The target is a DUF4354 domain-containing protein from Pseudomonadota.

Target sequence: MKKSYLLLYPICFLFSIAASSVPPEVIVYAKQKETGSIFSPHKFTYTKDFDVTVVNFSQGEIDLSKYCFKAMLGMKEFNVDTIDEKLASKKLKNGERLRGVVVFSSNNSDVTQANIVQLTDKCKKN

Starting nanobody, numbered sequentially: QVQLVESGGGMVQPGGSLRLSCAASGFSIQFYIMAWVRRAPGKGPEWVSTIIGSEGNTYYADSVKGRFTISRDNAKNTLYLQMNSLKPEDTALYYCARGGVRSRGLSVEDLDYWGQGTQVTVSS

Predicted structure:
């Protein structure tokens, strides 16, 4: 078990996991950074920054453009706001690591409490 | 090389409309904060509008809200500013600018790359 965040979920063991295609040997480390907000007269948005490191321990190449990051608070997911482009587009070879910034946002202040970042192939389409 | 090239400026009468474009190269605008900033004669830079993030959230200075609309076409890597109900006070050199990943883009200090600007002149 290479994914330490499993202990943070009142698991769901599951099962339906077969739906994910992210190789288990691709590890995401996330260090929590700043929270923030954006005020405008008609819109209020909360943000949470992470320093993210992706390491490809698999034998093959992973194309990060096929995946996206989500921030998690329990079962709640939050979408990327801004991201260092290399984390969204680079192809990582066996043994490569990549570091960058990801910022998540939501109208819901729970995003400021998000503590886990996951890579997923279930990305929102444009 | 990061480049931002504005176009679409010109002379227009009060009440008229213009649409500014900013062609970006060297990066994908969808991953960054993109903003319009203007500099009127004899004045410092004034933040106008920002579009940010994958959701495309938009923000406006009070002086332009309701009259200007920021938008983008991620496939063309192009930022737009639709300016309606133009006033003489809107006369300025308009810049397209990019902010860093952590920037929230509501001030000129948050912006790290700038275009050359396109002139908008509103006069009778």
């Amino acid at each position: 078990m290479k994914k330490s965040y499993l202990l943070l979920y009142p698991i769901c063991f599951l099962f339906s996991i077969a739906a994910s295609s992210v190789p288990p040997e691709v590890i995401v480390y996330a260090k929590q950074k700043e929270t923030g907000s954006i005020f405008s007269p008609h819109k209020f948005t909360y943000t949470k920054d992470f320093d993210v490191t992706v390491v490809n321990f698999s034998q093959g190449e992973i194309d990060l453009s096929k995946y996206c990051f989500k921030a998690m608070l329990g079962m709640k997911e939050f979408n990327v706001d801004t991201i260092d482009e290399k984390l969204a587009s680079k192809k990582l070879k066996n043994g490569e690591r990549l570091r960058g910034v990801v910022v998540f946002s939501s109208n819901n202040s729970d995003v400021t409490q998000a503590n886990i970042v996951q890579l997923t192939d279930k990305c929102k389409k444009n | 090389q990061v480049q931002l090239v504005e176009s679409g400026g010109g002379m227009v009468q009060p009440g008229g409309s213009l649409r500014l474009s900013c062609a970006a190269s060297g990066f994908s605008i969808q991953f960054y904060i993109m903003a319009w900033v203007r500099r009127a004669p004899g004045k410092g830079p004034e933040w106008v509008s920002t579009i940010i993030g994958s959701e495309g959230n938009t923000y406006y200075a009070d002086s332009v809200k309701g009259r200007f609309t920021i938008s983008r076409d991620n496939a063309k890597n192009t930022l737009y500013l639709q300016m309606n109900s133009l006033k003489p006070e809107d006369t300025a050199l308009y810049y397209c600018a990019r902010g860093g990943v952590r920037s929230r883009g509501l001030s000129v200090e948050d912006l790290d790359y700038w275009g050359q600007g396109t002139q908008v002149t509103v006069s009778s």

Every structure here is a computed model, and every outcome is a prediction drawn from such models, not a measurement.

## Mutant 1: Arg104Phe

What happens when the starting nanobody, the first template, takes Arg104Phe in CDR3?

Result: The mutant ranks lower. Arg104 packs against target Ile38, forms a salt bridge with Asp81 and hydrogen-bonds to Thr82. Phenylalanine can make neither polar interaction, a likely cause, though the mutant cannot be placed reliably on the target.

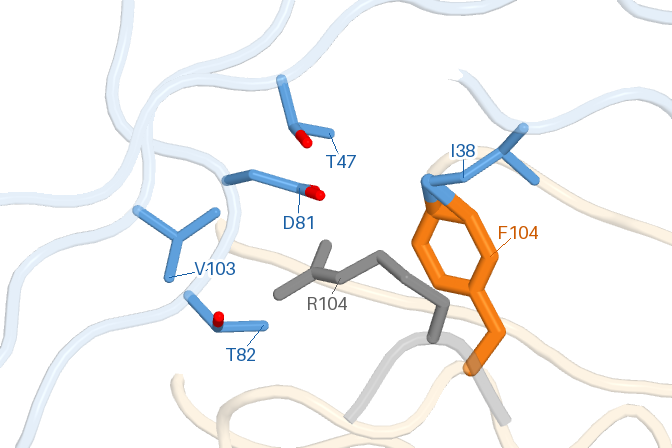
Arg104Phe, with the old side chain gray, the new one orange, and target residues including Ile38, Asp81 and Thr82 blue. These views use one predicted model apiece and draw its polar contacts as dashes; the text follows the consensus of the predictions, so the two can differ.

## Mutant 2: Gln30Ser and Leu106Tyr

How does Gln30Ser in CDR1 fare alongside Leu106Tyr in CDR3?

Result: The pair underperforms in silico. Gln30 only grazes target Asn126, while Leu106 rests against target Ile38. Tyrosine may fit there less well, but the modelled complex is uncertain and neither mutation is tested alone.

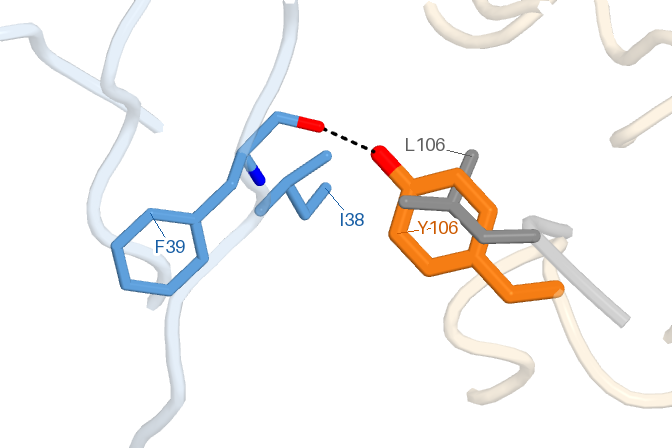
Leu106Tyr beside target Ile38 and Phe39.

## Mutant 3: Tyr59Thr and Arg102Ser

What follows from Tyr59Thr in CDR2 with Arg102Ser in CDR3?

Result: This is a poorer predicted binder, with no dependable pose. Tyr59 lies against target Ile38, Ser40 and Lys43 and hydrogen-bonds to Thr45. Arg102 forms salt bridges with target Asp49 and Asp51. Both replacements are probably too short to keep these contacts.

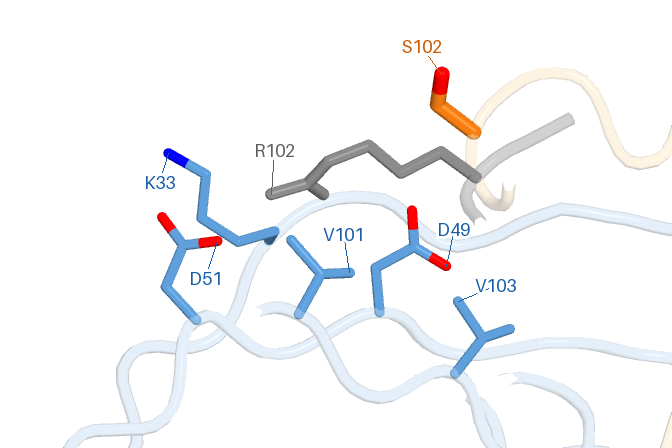
Arg102Ser, overlaid on the template's pose, near target Asp49 and Asp51.

## Mutant 4: Arg102Tyr

What does Arg102Tyr do on its own?

Result: It ranks far worse. Besides pairing with the two aspartates, Arg102 leans on target Val101. Tyrosine could offer packing but no positive charge, which suggests that the salt bridges matter. Its own placement is uncertain.

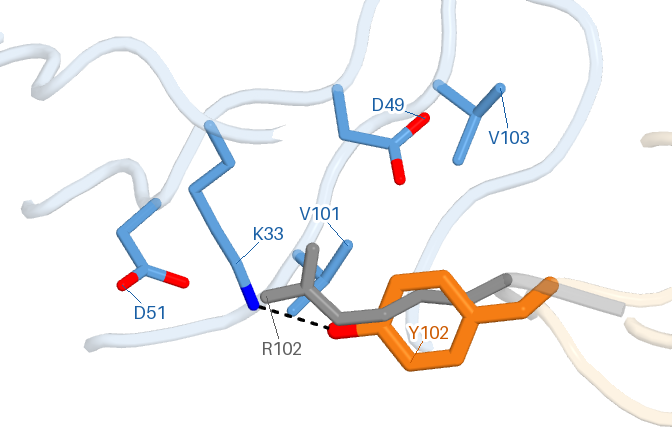
Arg102Tyr with target Asp49, Asp51 and Val101.

## Mutant 5: Arg102Asp

How does reversing the charge, with Arg102Asp, compare with the template?

Result: The mutation is predicted to be very harmful, and no clear binding mode emerges. Aspartate cannot replace arginine's salt bridges and may also repel target Asp49 and Asp51.

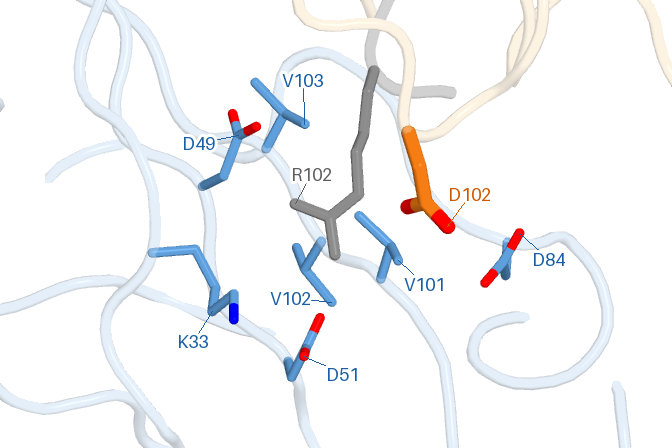
Arg102Asp, overlaid on the template's pose, near target Lys33, Asp49 and Asp51.

## Mutant 6: Phe31Leu and Ser54Thr

What comes of combining Phe31Leu in CDR1 with Ser54Thr in CDR2?

Result: The mutant ranks higher and becomes the template. Leu31 keeps the backbone hydrogen bond to target Ile83 and the packing against Ile83 and Glu85, but no longer reaches Ala88. Thr54, still carrying a hydroxyl, retains serine's hydrogen bonds to the backbone of target Val80 and Asp81. These contacts suggest why the pair is tolerated, but do not explain the gain or show which mutation supplies it.

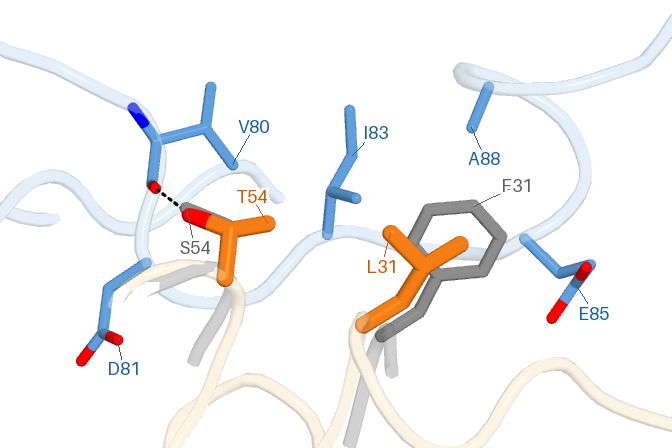
Phe31Leu and Ser54Thr along target Val80, Asp81, Ile83, Glu85 and Ala88.

## Mutant 7: Thr58Asp and Arg102Phe

Where do Thr58Asp in CDR2 and Arg102Phe leave the new template?

Result: Together they rank far lower, without a trustworthy pose. Thr58 has no lasting contact with the target, whereas phenylalanine forfeits Arg102's salt bridges. That loss is the likelier cause, though Thr58Asp may contribute.

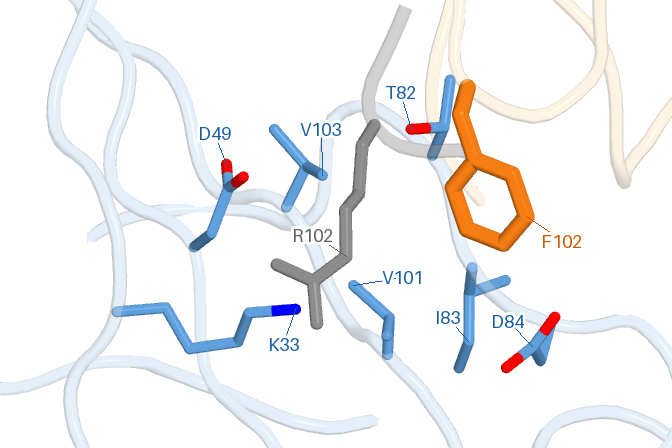
Arg102Phe near target Asp49, Asp84 and Val101.

## Mutant 8: Thr54Trp and Arg104Thr

How does the design respond to Thr54Trp with Arg104Thr?

Result: It underperforms badly in silico, and its position on the target is unresolved. Bulky tryptophan may disrupt Thr54's hydrogen bonds to the target backbone. Threonine may fall short of target Ile38, Arg104's only steady partner in this template. The two effects cannot be separated.

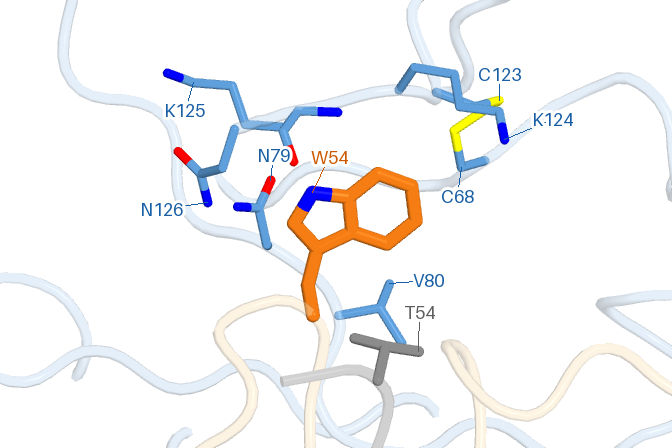
Thr54Trp near target Asn79, Val80 and Lys125.

## Mutant 9: Arg104Met

What is the effect of Arg104Met, which keeps a long, flexible side chain?

Result: The mutant is a much poorer predicted binder and cannot be positioned with confidence. Methionine could in principle pack against target Ile38, so that contact alone does not explain the drop. Arginine's charged tip probably matters even when its polar contacts are not steady.

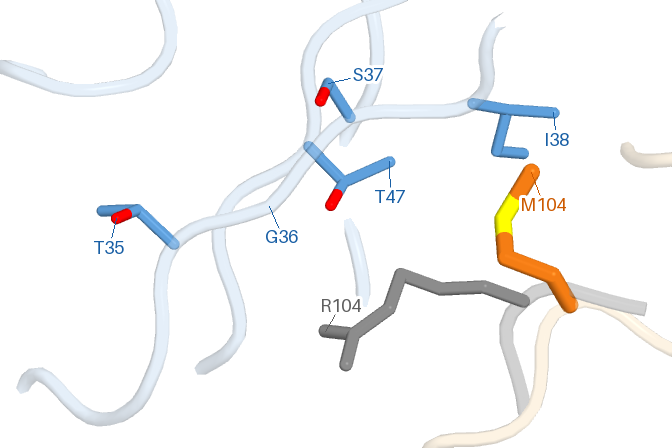
Arg104Met, overlaid on the template's pose, near target Ile38 and Thr47.

## Mutant 10: Val101Pro and Arg102His

How do the adjacent CDR3 mutations Val101Pro and Arg102His fare?

Result: They rank far worse, leaving the pose in doubt. Binder Val101 hydrogen-bonds through its backbone to target Thr82 and nestles against target Thr82, Ile83, Asp84 and Val101. Proline lacks a backbone NH and may distort the loop, while histidine is shorter than arginine and mostly neutral. Either could be responsible.

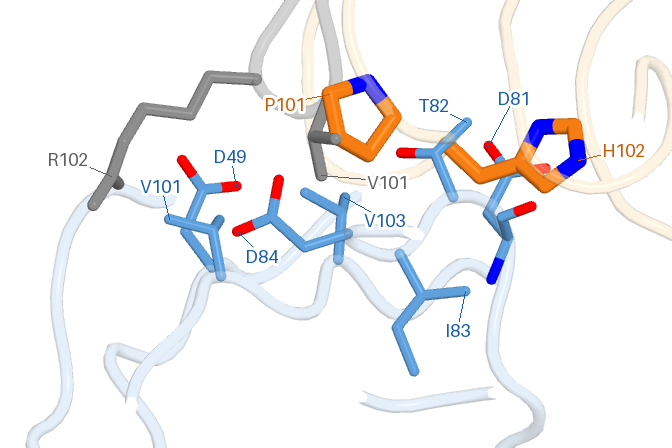
Val101Pro and Arg102His, overlaid on the template's pose, near target Asp49, Thr82 and Val101.

## Mutant 11: Glu55Leu

What does Glu55Leu do in CDR2?

Result: It outperforms the template in silico and is carried forward. Glu55 only brushes target Asn79, but Leu55 packs against target Asp81 and Ser105 and makes a backbone hydrogen bond to Asp81. Binder Arg104 also gains contact with target Thr47. The closer fit plausibly helps, as may removing a negative charge near Asp81.

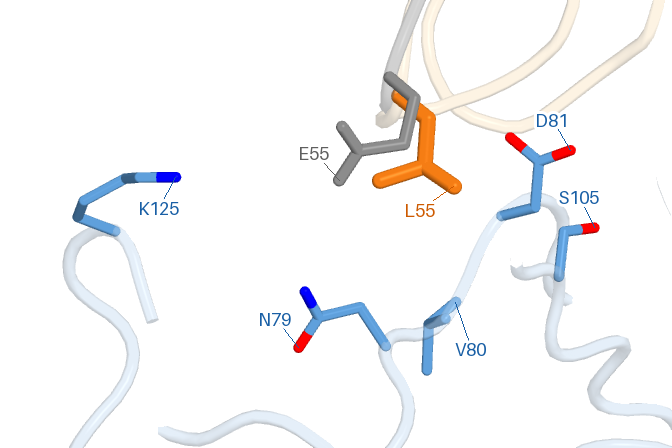
Glu55Leu beside target Asn79, Asp81 and Ser105.

## Mutant 12: Arg102Tyr

With Leu55 in place, how does Arg102Tyr rank?

Result: Again it ranks far lower, with no reliable pose. Arg102 still pairs with target Asp49 and Asp51 in the template, and the added CDR2 contacts apparently cannot make up for losing it.

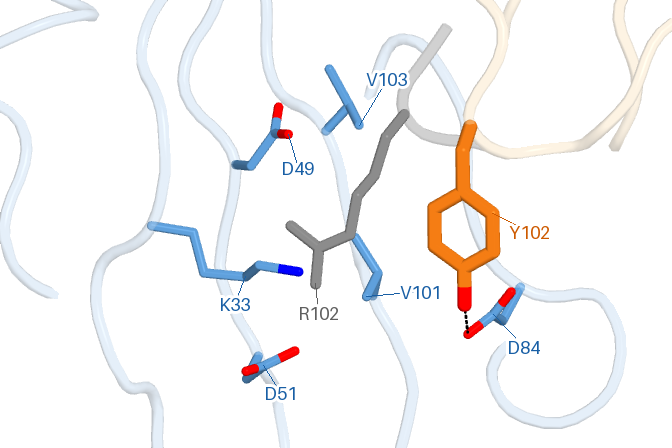
Arg102Tyr among target Asp49, Asp51, Asp84 and Val101.

## Mutant 13: Arg104His

What happens when Arg104His puts a polar ring in CDR3?

Result: The change is predicted to be strongly harmful. In this template Arg104 packs against target Ile38, Thr47 and Val103, pairs with Asp81 and hydrogen-bonds to Thr82. Histidine keeps only the Ile38 contact, and binder Leu55 loses its hydrogen bond to Asp81. As with the other replacements, arginine's combination of reach and charge seems to be what is missing.

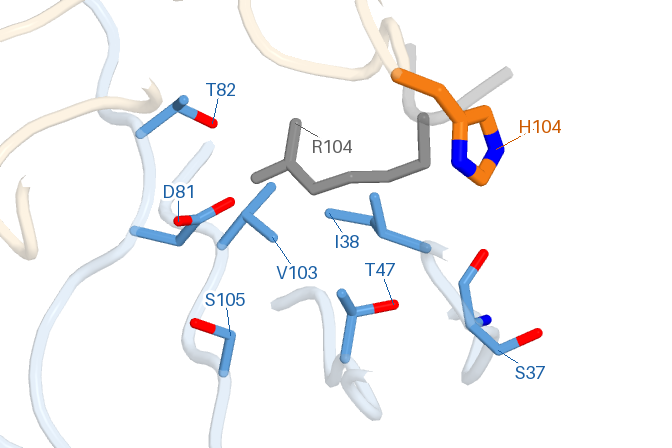
Arg104His with target Ile38, Thr47, Asp81, Thr82 and Val103.

## Mutant 14: Ile33Ala

How does trimming a CDR1 side chain with Ile33Ala turn out?

Result: The mutant is a better predicted binder and becomes the template. Both residues make only glancing contact with target Thr82. Elsewhere, binder Tyr59 loses its hydrogen bond to target Thr45, and Arg104 its packing against target Thr47 and Val103. The contacts do not explain the improvement.

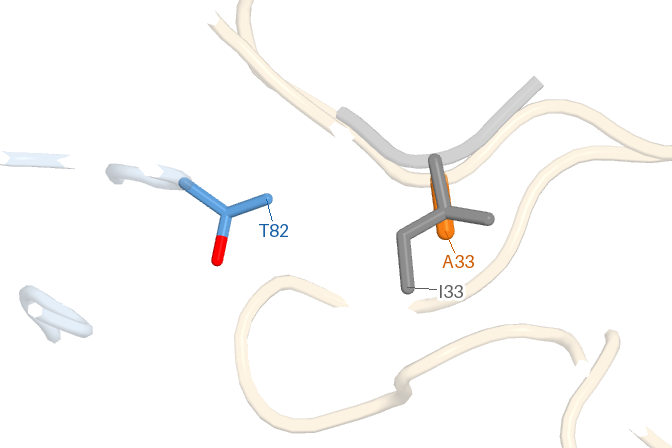
Ile33Ala beside target Thr82.

## Mutant 15: Asn57Trp

What does Asn57Trp do in CDR2?

Result: It ranks much worse. Asn57 sits against target Lys43, and tryptophan may be too large there, although the mutant's model is too uncertain to confirm this.

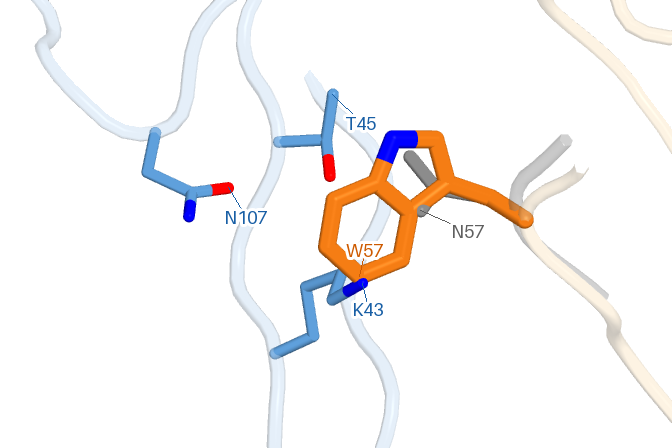
Asn57Trp, overlaid on the template's pose, near target Lys43, Thr45 and Asn107.

## What the predictions favor

The best design carries Phe31Leu, Ile33Ala, Ser54Thr and Glu55Leu. It ranks far higher than the start, with a confidently modelled interface.

Final sequence: QVQLVESGGGMVQPGGSLRLSCAASGFSIQLYAMAWVRRAPGKGPEWVSTIIGTLGNTYYADSVKGRFTISRDNAKNTLYLQMNSLKPEDTALYYCARGGVRSRGLSVEDLDYWGQGTQVTVSS

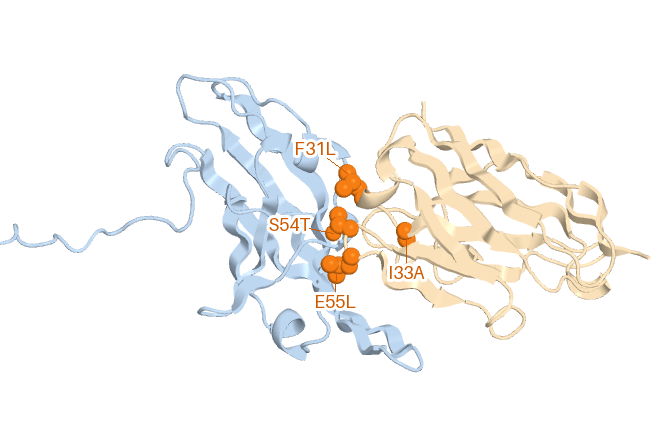
The final complex, with the target pale blue, the binder pale orange and the mutated side chains as orange spheres.

The predictions favor two arginines in CDR3: Arg102 for target Asp49 and Asp51, and Arg104 for target Asp81, Thr82 and Ile38. Every mutant lacking either ranks lower. Around them, binder Val101 covers target Thr82 to Asp84, while binder Tyr59 and Leu106 supply hydrophobic packing against Ile38.

Along target Val80 to Glu85, the models favor hydrogen bonds supported by modest side chains: a small hydroxyl-bearing residue at binder position 54, leucine at 31 and 55, and Ser28 and Tyr32 bonding to Glu85. Alanine is preferred to isoleucine at binder position 33. They disfavor neutral or acidic replacements for the arginines, glutamate at 55, and tryptophan at 57 and possibly at 54.